The target is FAD synthase from Methanomicrobia, possibly just one domain of it: MVRVLATGTFELLHPGHLLFLEEAKRLGDELFVIIGRDVNVKKQKRTPIIPEEQRLKMVSALRMVDKAMLGSEKDMYDPLYSIKPDIVAIGYDQDFDEDKLERGLRERGFQSKVIRIKKQNSNAFCKVEEIIRLMSELKLKSGSELESEPGEE

The starting binder is a 126-residue nanobody: QVQLQESGGGLVQAGGSLTLSCAVSGLTSDYYDTGWFRQAPGKEREFVAAINTLNGRTYYTDSVKGRFTISRDNAKNTVFLQMNSLKPEDTAVYYCAADRFVSRGFLMNESEYDYWGQGTQVTVSS

Predicted starting complex, target first:
Amino acid sequence: MVRVLATGTFELLHPGHLLFLEEAKRLGDELFVIIGRDVNVKKQKRTPIIPEEQRLKMVSALRMVDKAMLGSEKDMYDPLYSIKPDIVAIGYDQDFDEDKLERGLRERGFQSKVIRIKKQNSNAFCKVEEIIRLMSELKLKSGSELESEPGEE
Amino acid sequence: QVQLQESGGGLVQAGGSLTLSCAVSGLTSDYYDTGWFRQAPGKEREFVAAINTLNGRTYYTDSVKGRFTISRDNAKNTVFLQMNSLKPEDTAVYYCAADRFVSRGFLMNESEYDYWGQGTQVTVSS
Repeated sequence: MVRVLATGTFELLHPGHLLFLEEAKRLGDELFVIIGRDVNVKKQKRTPIIPEEQRLKMVSALRMVDKAMLGSEKDMYDPLYSIKPDIVAIGYDQDFDEDKLERGLRERGFQSKVIRIKKQNSNAFCKVEEIIRLMSELKLKSGSELESEPGEE
Repeated sequence: QVQLQESGGGLVQAGGSLTLSCAVSGLTSDYYDTGWFRQAPGKEREFVAAINTLNGRTYYTDSVKGRFTISRDNAKNTVFLQMNSLKPEDTAVYYCAADRFVSRGFLMNESEYDYWGQGTQVTVSS
């Protein structure tokens, strides 16, 4: 049984998230997903609008996700002792150094391979920040003034 | 440090009822899979019931369906097993188990649970 681990914030699910998780699932038999904690996301980006419980609920309902959990607030490697993944999948745009991550895993006794999933969805919104920006622009416009050209992609 | 502590076991006459409790502490999230297993003398430990604390979904082994109910007190992080219409065949040591994950499927294998209680004896007299 090949265990695959994926991690992320997964705030406001979009097709990019689904593609990533589907490709991660294809790498093995069981897909484990770790959801970033609110406090840790706040330190790295900004306060999440969608709290960790709800992000966990949404991800755990996805058909390709076999098991999900909230991550550790203190030690990012702690959940891995329960998972013991064979593969750690990272997204094409996640800020990880594959070699450094693999070394860190090995130093802690894990034999996991790090695989970057390079497949992208060129026809859909793939970043939460972009979606938020566009929604903010819609609130600044009156009603139904959206042009059809933004929907061509 | 994760700790599971069962209580509520004892001796009961056939047809009677008993409620087992499992106090769960030390988990960093209120969302996890948990369940009950039992082991009769000379037999392998077998699955009884499970609950996913995130979505409330429950699962039961066939021999206890309609008689046993698993539930959780969200406020106290305590898992219960209500056992009605007890039979001598239900005599066993009952173990509470938990995992750090919420799972899409059934957690019927004991190997999928990382944390276990000490067990509580249930004896059903004929």

The site on the target spans helical residues from Glu53 to Ala61 and Asp78 to Ile83, a loop from Leu62 to Asp66, and strand residues including Phe32 and Lys67 to Leu70. Residues are numbered sequentially along each chain, not by an antibody scheme. All structures and binding effects here are computed, not measured.

If the starting design acquires S103G, which way does binding move? Sharply downward, the prediction says. The binder's Ser103, in CDR3, only grazes the target's Asp66 and Lys67, yet the mutant has no reliable docked position. Glycine may loosen the loop.

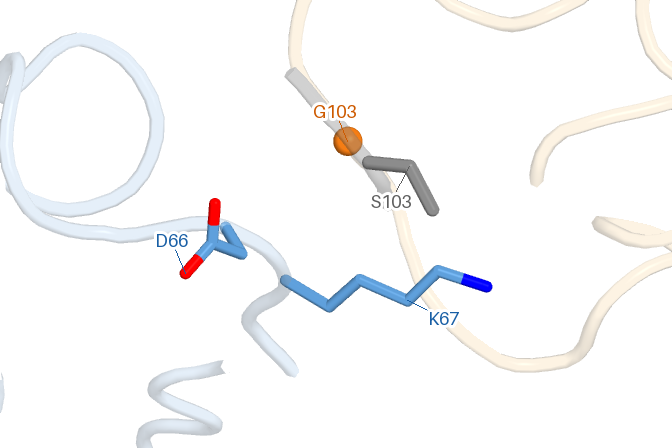
S103G near the target's Asp66 and Lys67, with the old side chain gray, the new one orange and target residues blue. Throughout, dashed lines are the polar contacts of just the one model drawn; the discussion ignores those that don't recur across predictions.

Were the binder to carry Y31G, F101V and R104L, how would it fare? Likely far worse. In CDR1, Tyr31 rests against the target's Glu53 and Leu56. In CDR3, Phe101 covers the target's Phe32, Lys67, Met69, Ser82 and Ile83, while Arg104 forms a salt bridge with its Asp66 and hydrogen-bonds to the loop backbone. With all three replaced, no convincing complex forms, and we cannot blame any one mutation.

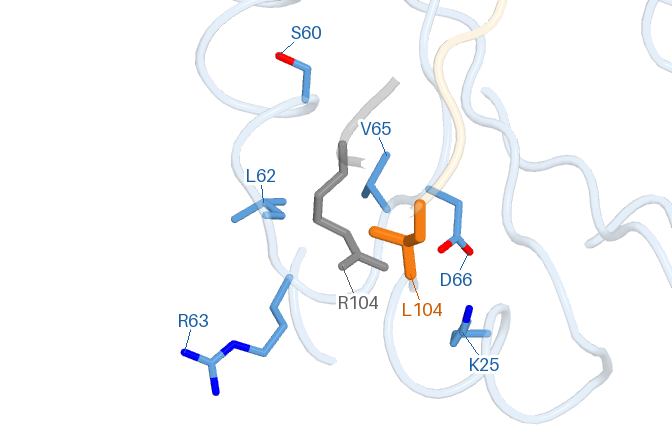
R104L, laid onto the earlier design's pose, with the target's Lys25, Ser60, Leu62, Arg63, Val65 and Asp66.

Is the effect of S103A on affinity positive, negative or null? Strongly negative, as modelled. Alanine also leaves the docking uncertain, so glycine's flexibility cannot be the whole story. Both substitutions remove the serine's hydroxyl, which may support the loop's shape; its faint target contacts explain little.

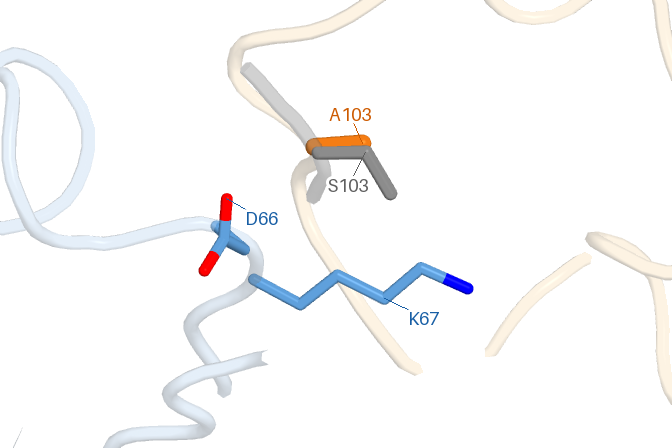
S103A beside the target's Asp66 and Lys67.

Is F101L expected to increase affinity? No, a large decrease is expected. The binder's ring lay across the target's largely hydrophobic patch of Phe32, Met69 and Ile83. Leucine is also hydrophobic, though smaller, but in this background it yields no dependable pose.

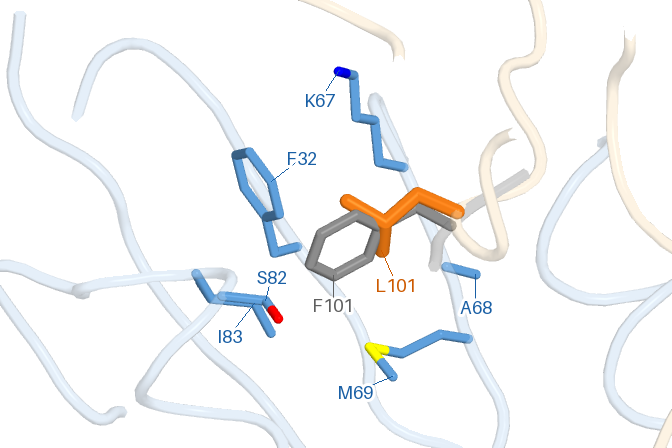
F101L among the target's Phe32, Lys67, Ala68, Met69, Ser82 and Ile83.

After S29D, L54S and L107V, does the binder hold on more or less avidly? Much less, the model suggests. Leu54, in CDR2, leans on the target's Lys57, while Ser29 and Leu107 merely brush its Leu70 and Lys67, respectively. The mutant finds no settled placement, and the three effects cannot be separated.

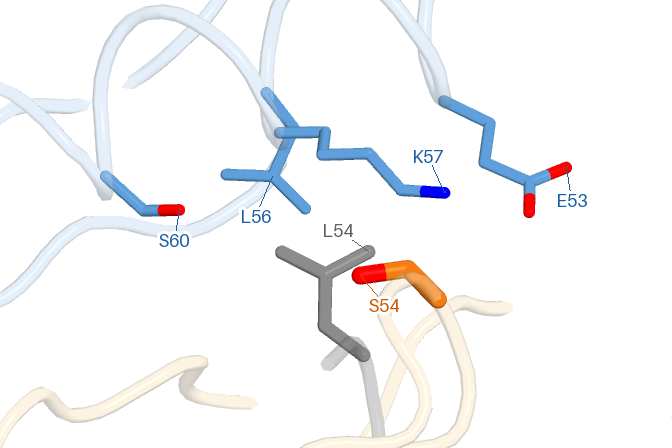
L54S with the target's Glu53, Leu56, Lys57 and Ser60.

Does N109R hurt or help? It is predicted to help, and this mutant becomes the running best. Neither side chain at this CDR3 position steadily touches the target. The binder's Arg104 does shift, giving up its bonds to the target's Asp66 for contact with Ala61 and a hydrogen bond to the Leu62 backbone. That exchange does not clearly explain the gain.

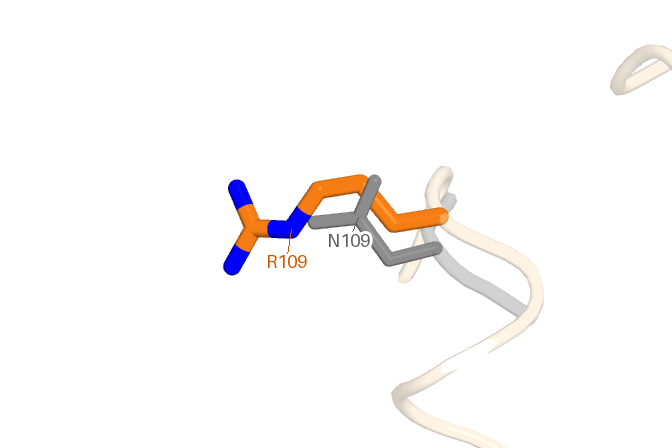
N109R, with no target residue close enough to draw.

Suppose the running best acquires L107P: where does binding go? Upward, in the prediction, so we keep it. The leucine hardly reached the target's Lys67, and proline makes no lasting contact. Elsewhere, the binder's Glu112 gains a salt bridge to Lys67 and its Asp30 a backbone hydrogen bond to the target's Glu53, though Phe101 leaves Ser82. Proline may favor a useful CDR3 shape.

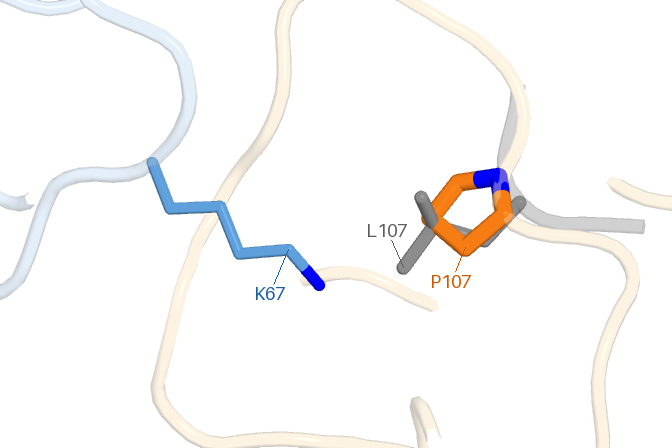
L107P near the target's Lys67.

How would a binder carrying L54F compare with the running best? Likely worse. Leucine lies against the target's Lys57 and Ser60; phenylalanine keeps Lys57 but trades Ser60 for Ala61. Among several CDR3 shifts, the binder's Arg104 loses contact with Ser60 and Ala61, so the larger ring may crowd this helix.

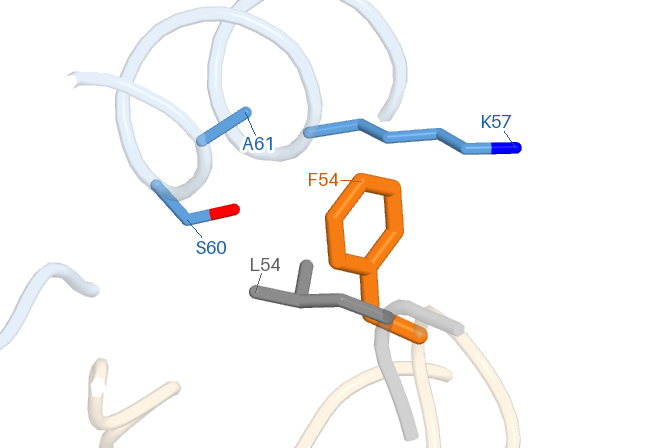
L54F against the target's Lys57, Ser60 and Ala61.

What sign does the effect of F101S take? Negative, and the computed drop is large. Serine still reaches the target's Phe32 and Lys67 but loses Ala68, Met69 and Ile83, and CDR1 loses hydrogen bonds to the target's Glu53. A small polar side chain probably leaves too much of the hydrophobic patch uncovered.

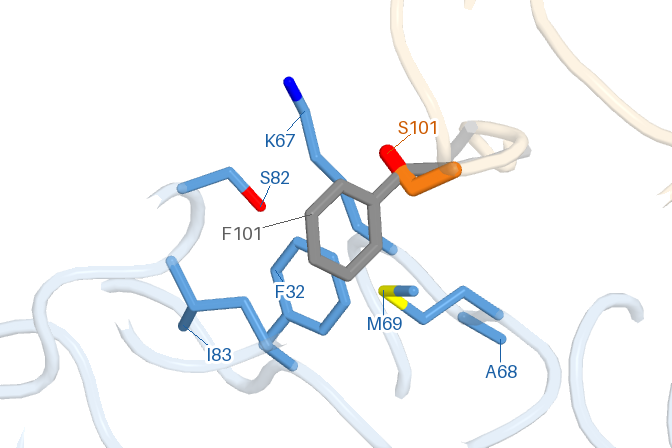
F101S with the target's Phe32, Lys67, Ala68, Met69, Ser82 and Ile83.

Should we expect S29T to raise affinity? No, a decrease is expected. The binder's Ser29 now hydrogen-bonds to the target's Glu53, whereas threonine settles against Leu70. The binder's Tyr31 picks up a bond to Glu53, but its Asp30 loses one. The added methyl group seems to pull CDR1 into a less favorable arrangement.

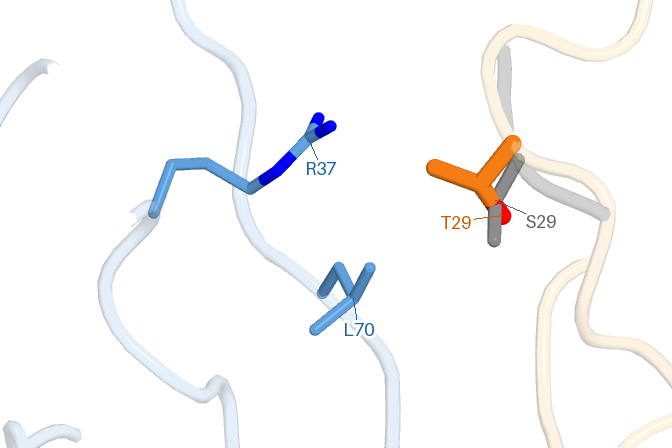
S29T near the target's Arg37 and Leu70, with the old binder laid onto the new pose.

With V102R, is binding tighter or looser? Far looser, by prediction. The binder's Val102 touches the target's Leu56 and pairs backbone to backbone with Ala68. Arginine gives no trustworthy pose, perhaps because a long, charged side chain cannot fit where the two backbones meet.

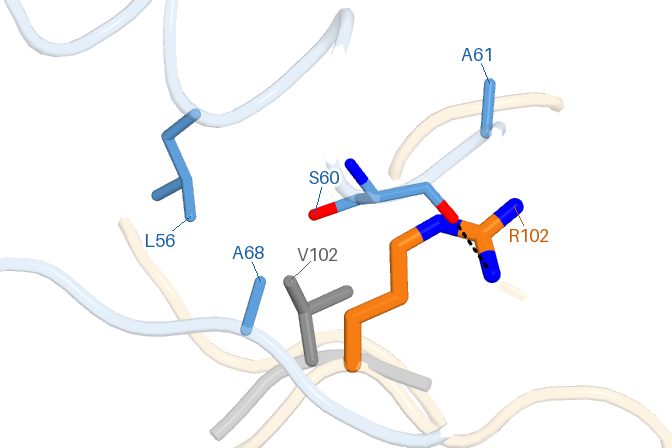
V102R with the target's Leu56, Ser60, Ala61 and Ala68.

Does F101L help or hurt a binder that now carries Arg109 and Pro107? It helps, according to the model, and is carried forward. Leucine keeps the ring's contacts with the target's Phe32, Lys67, Ala68, Met69 and Ile83, and the binder's Arg100 adds a hydrogen bond to the target's Asp78 backbone. This same mutation fared very badly in the starting design. Perhaps the intervening changes seat CDR3 so that a smaller hydrophobic residue suffices.

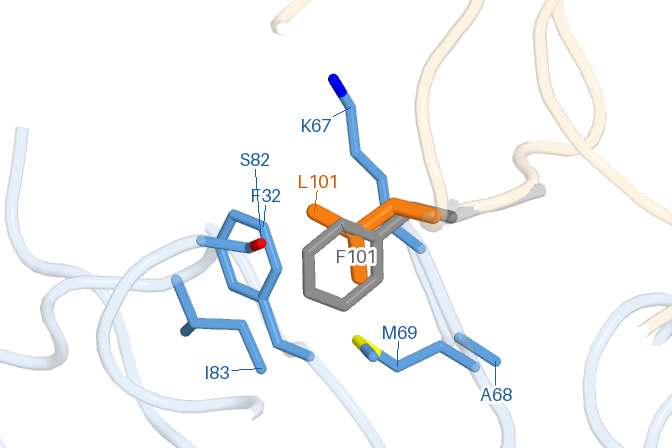
F101L with the target's Phe32, Lys67, Ala68, Met69, Ser82 and Ile83.

If the running best takes on D30E, which way does binding move? Probably nowhere; the prediction stays about flat, and the binder keeps Asp30. Either residue makes a backbone hydrogen bond to the target's Glu53 and places a negative charge near that acid, so the extra length changes little.

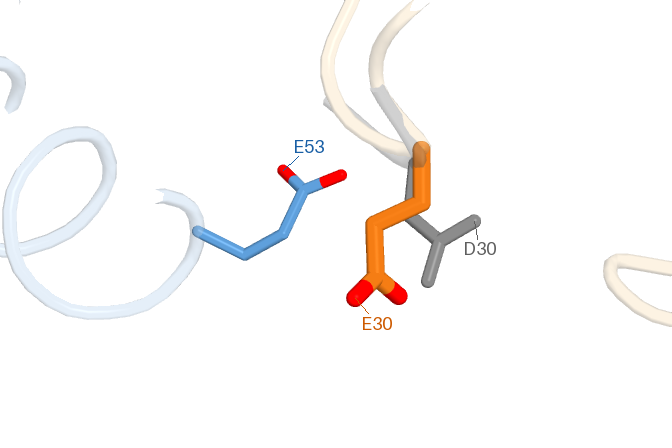
D30E beside the target's Glu53.

How would the binder fare with R100E? Likely far worse. Its Arg100 lies against the target's Met69, forms a salt bridge with Asp78, and hydrogen-bonds to Ser82 and the Asp78 backbone. The mutant cannot be placed with confidence, plausibly because reversing the charge turns attraction to Asp78 into repulsion.

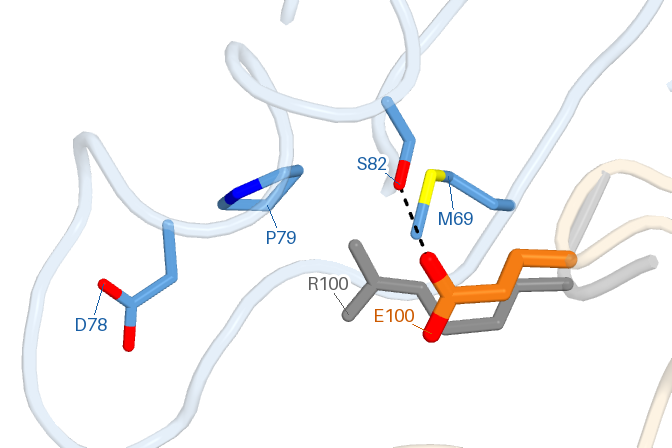
R100E with the target's Met69, Asp78, Pro79 and Ser82.

Is the joint effect of T28I, P107E and D114A positive, negative or null? Positive, as computed, and all three are retained. In CDR1, Ile28 rests on the target's Leu70, which threonine only skimmed. Glu107 forms a salt bridge with the target's Lys67, despite lying near its Glu30, while Ala114 gives up the aspartate's hydrogen bond to Ser82. The binder's Asp33 also pairs with Lys67, and its Arg109 with the target's Glu30. Added packing and charge pairing could both contribute, but no single mutation can take the credit.

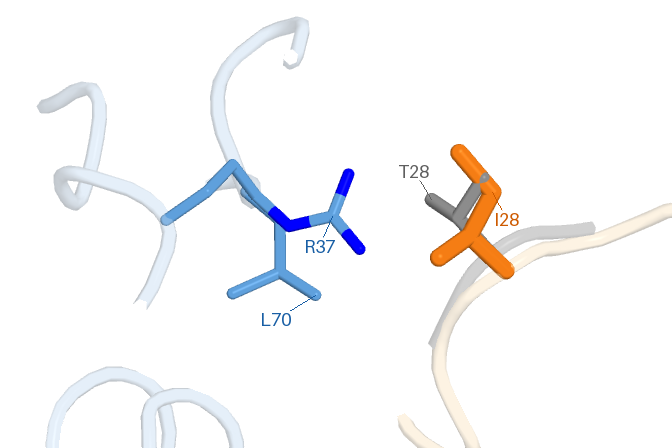
T28I near the target's Arg37 and Leu70.

Is the reversion R109N expected to increase affinity? No, a decrease is expected, so Arg109 stays. Asparagine loses the salt bridge to the target's Glu30, and the binder's Arg100 loses its bond to the target's Ser82. The bridge probably matters here, but arginine was favored before it formed, so there may be an indirect role too.

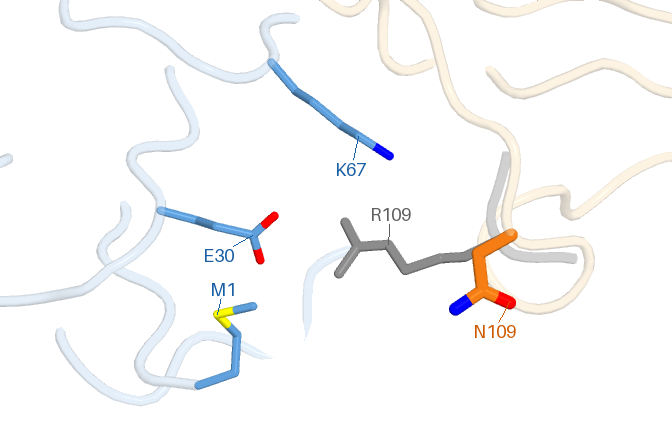
R109N with the target's Met1, Glu30 and Lys67.

The best design overall carries T28I, F101L, L107E, N109R and D114A. It has a confidently modelled interface and is predicted to bind far better than the start: QVQLQESGGGLVQAGGSLTLSCAVSGLISDYYDTGWFRQAPGKEREFVAAINTLNGRTYYTDSVKGRFTISRDNAKNTVFLQMNSLKPEDTAVYYCAADRLVSRGFEMRESEYAYWGQGTQVTVSS

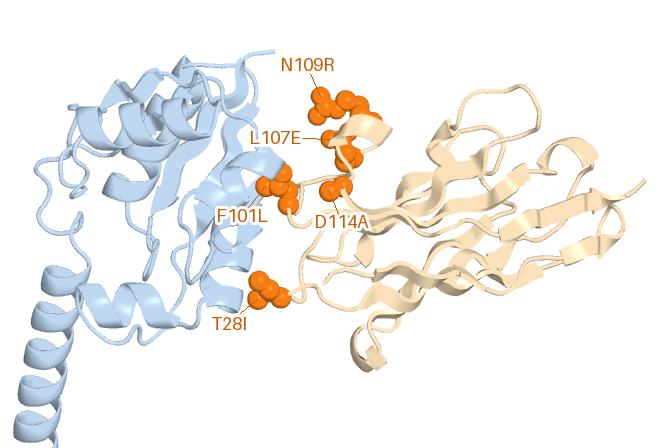
The final complex, with the target pale blue, the binder pale orange and side chains that differ from the start as orange spheres.

So what does this target want? The predictions favor an interface centered on CDR3. Binder position 100 suits an arginine facing the target's Asp78, and 101 a sizeable hydrophobic residue over Phe32, Met69 and Ile83, with the choice of leucine or phenylalanine depending on the rest of the loop. The compact Val102 pairs with the target's Ala68 backbone, Ser103 is best preserved, and Arg104 bonds to the target's loop backbone, though it was never changed alone.

Around this core, the favored design sets Asp33, Glu107 and Glu112 against the target's Lys67, and Arg109 against its Glu30. The binder's Ser29, Tyr31 and Leu54 meet the helix bearing Glu53 and Lys57, and its Ile28 covers the target's Leu70. The predictions argue against an acid at binder position 100, serine at 101, arginine at 102, glycine or alanine at 103, and extra bulk at 29 or 54.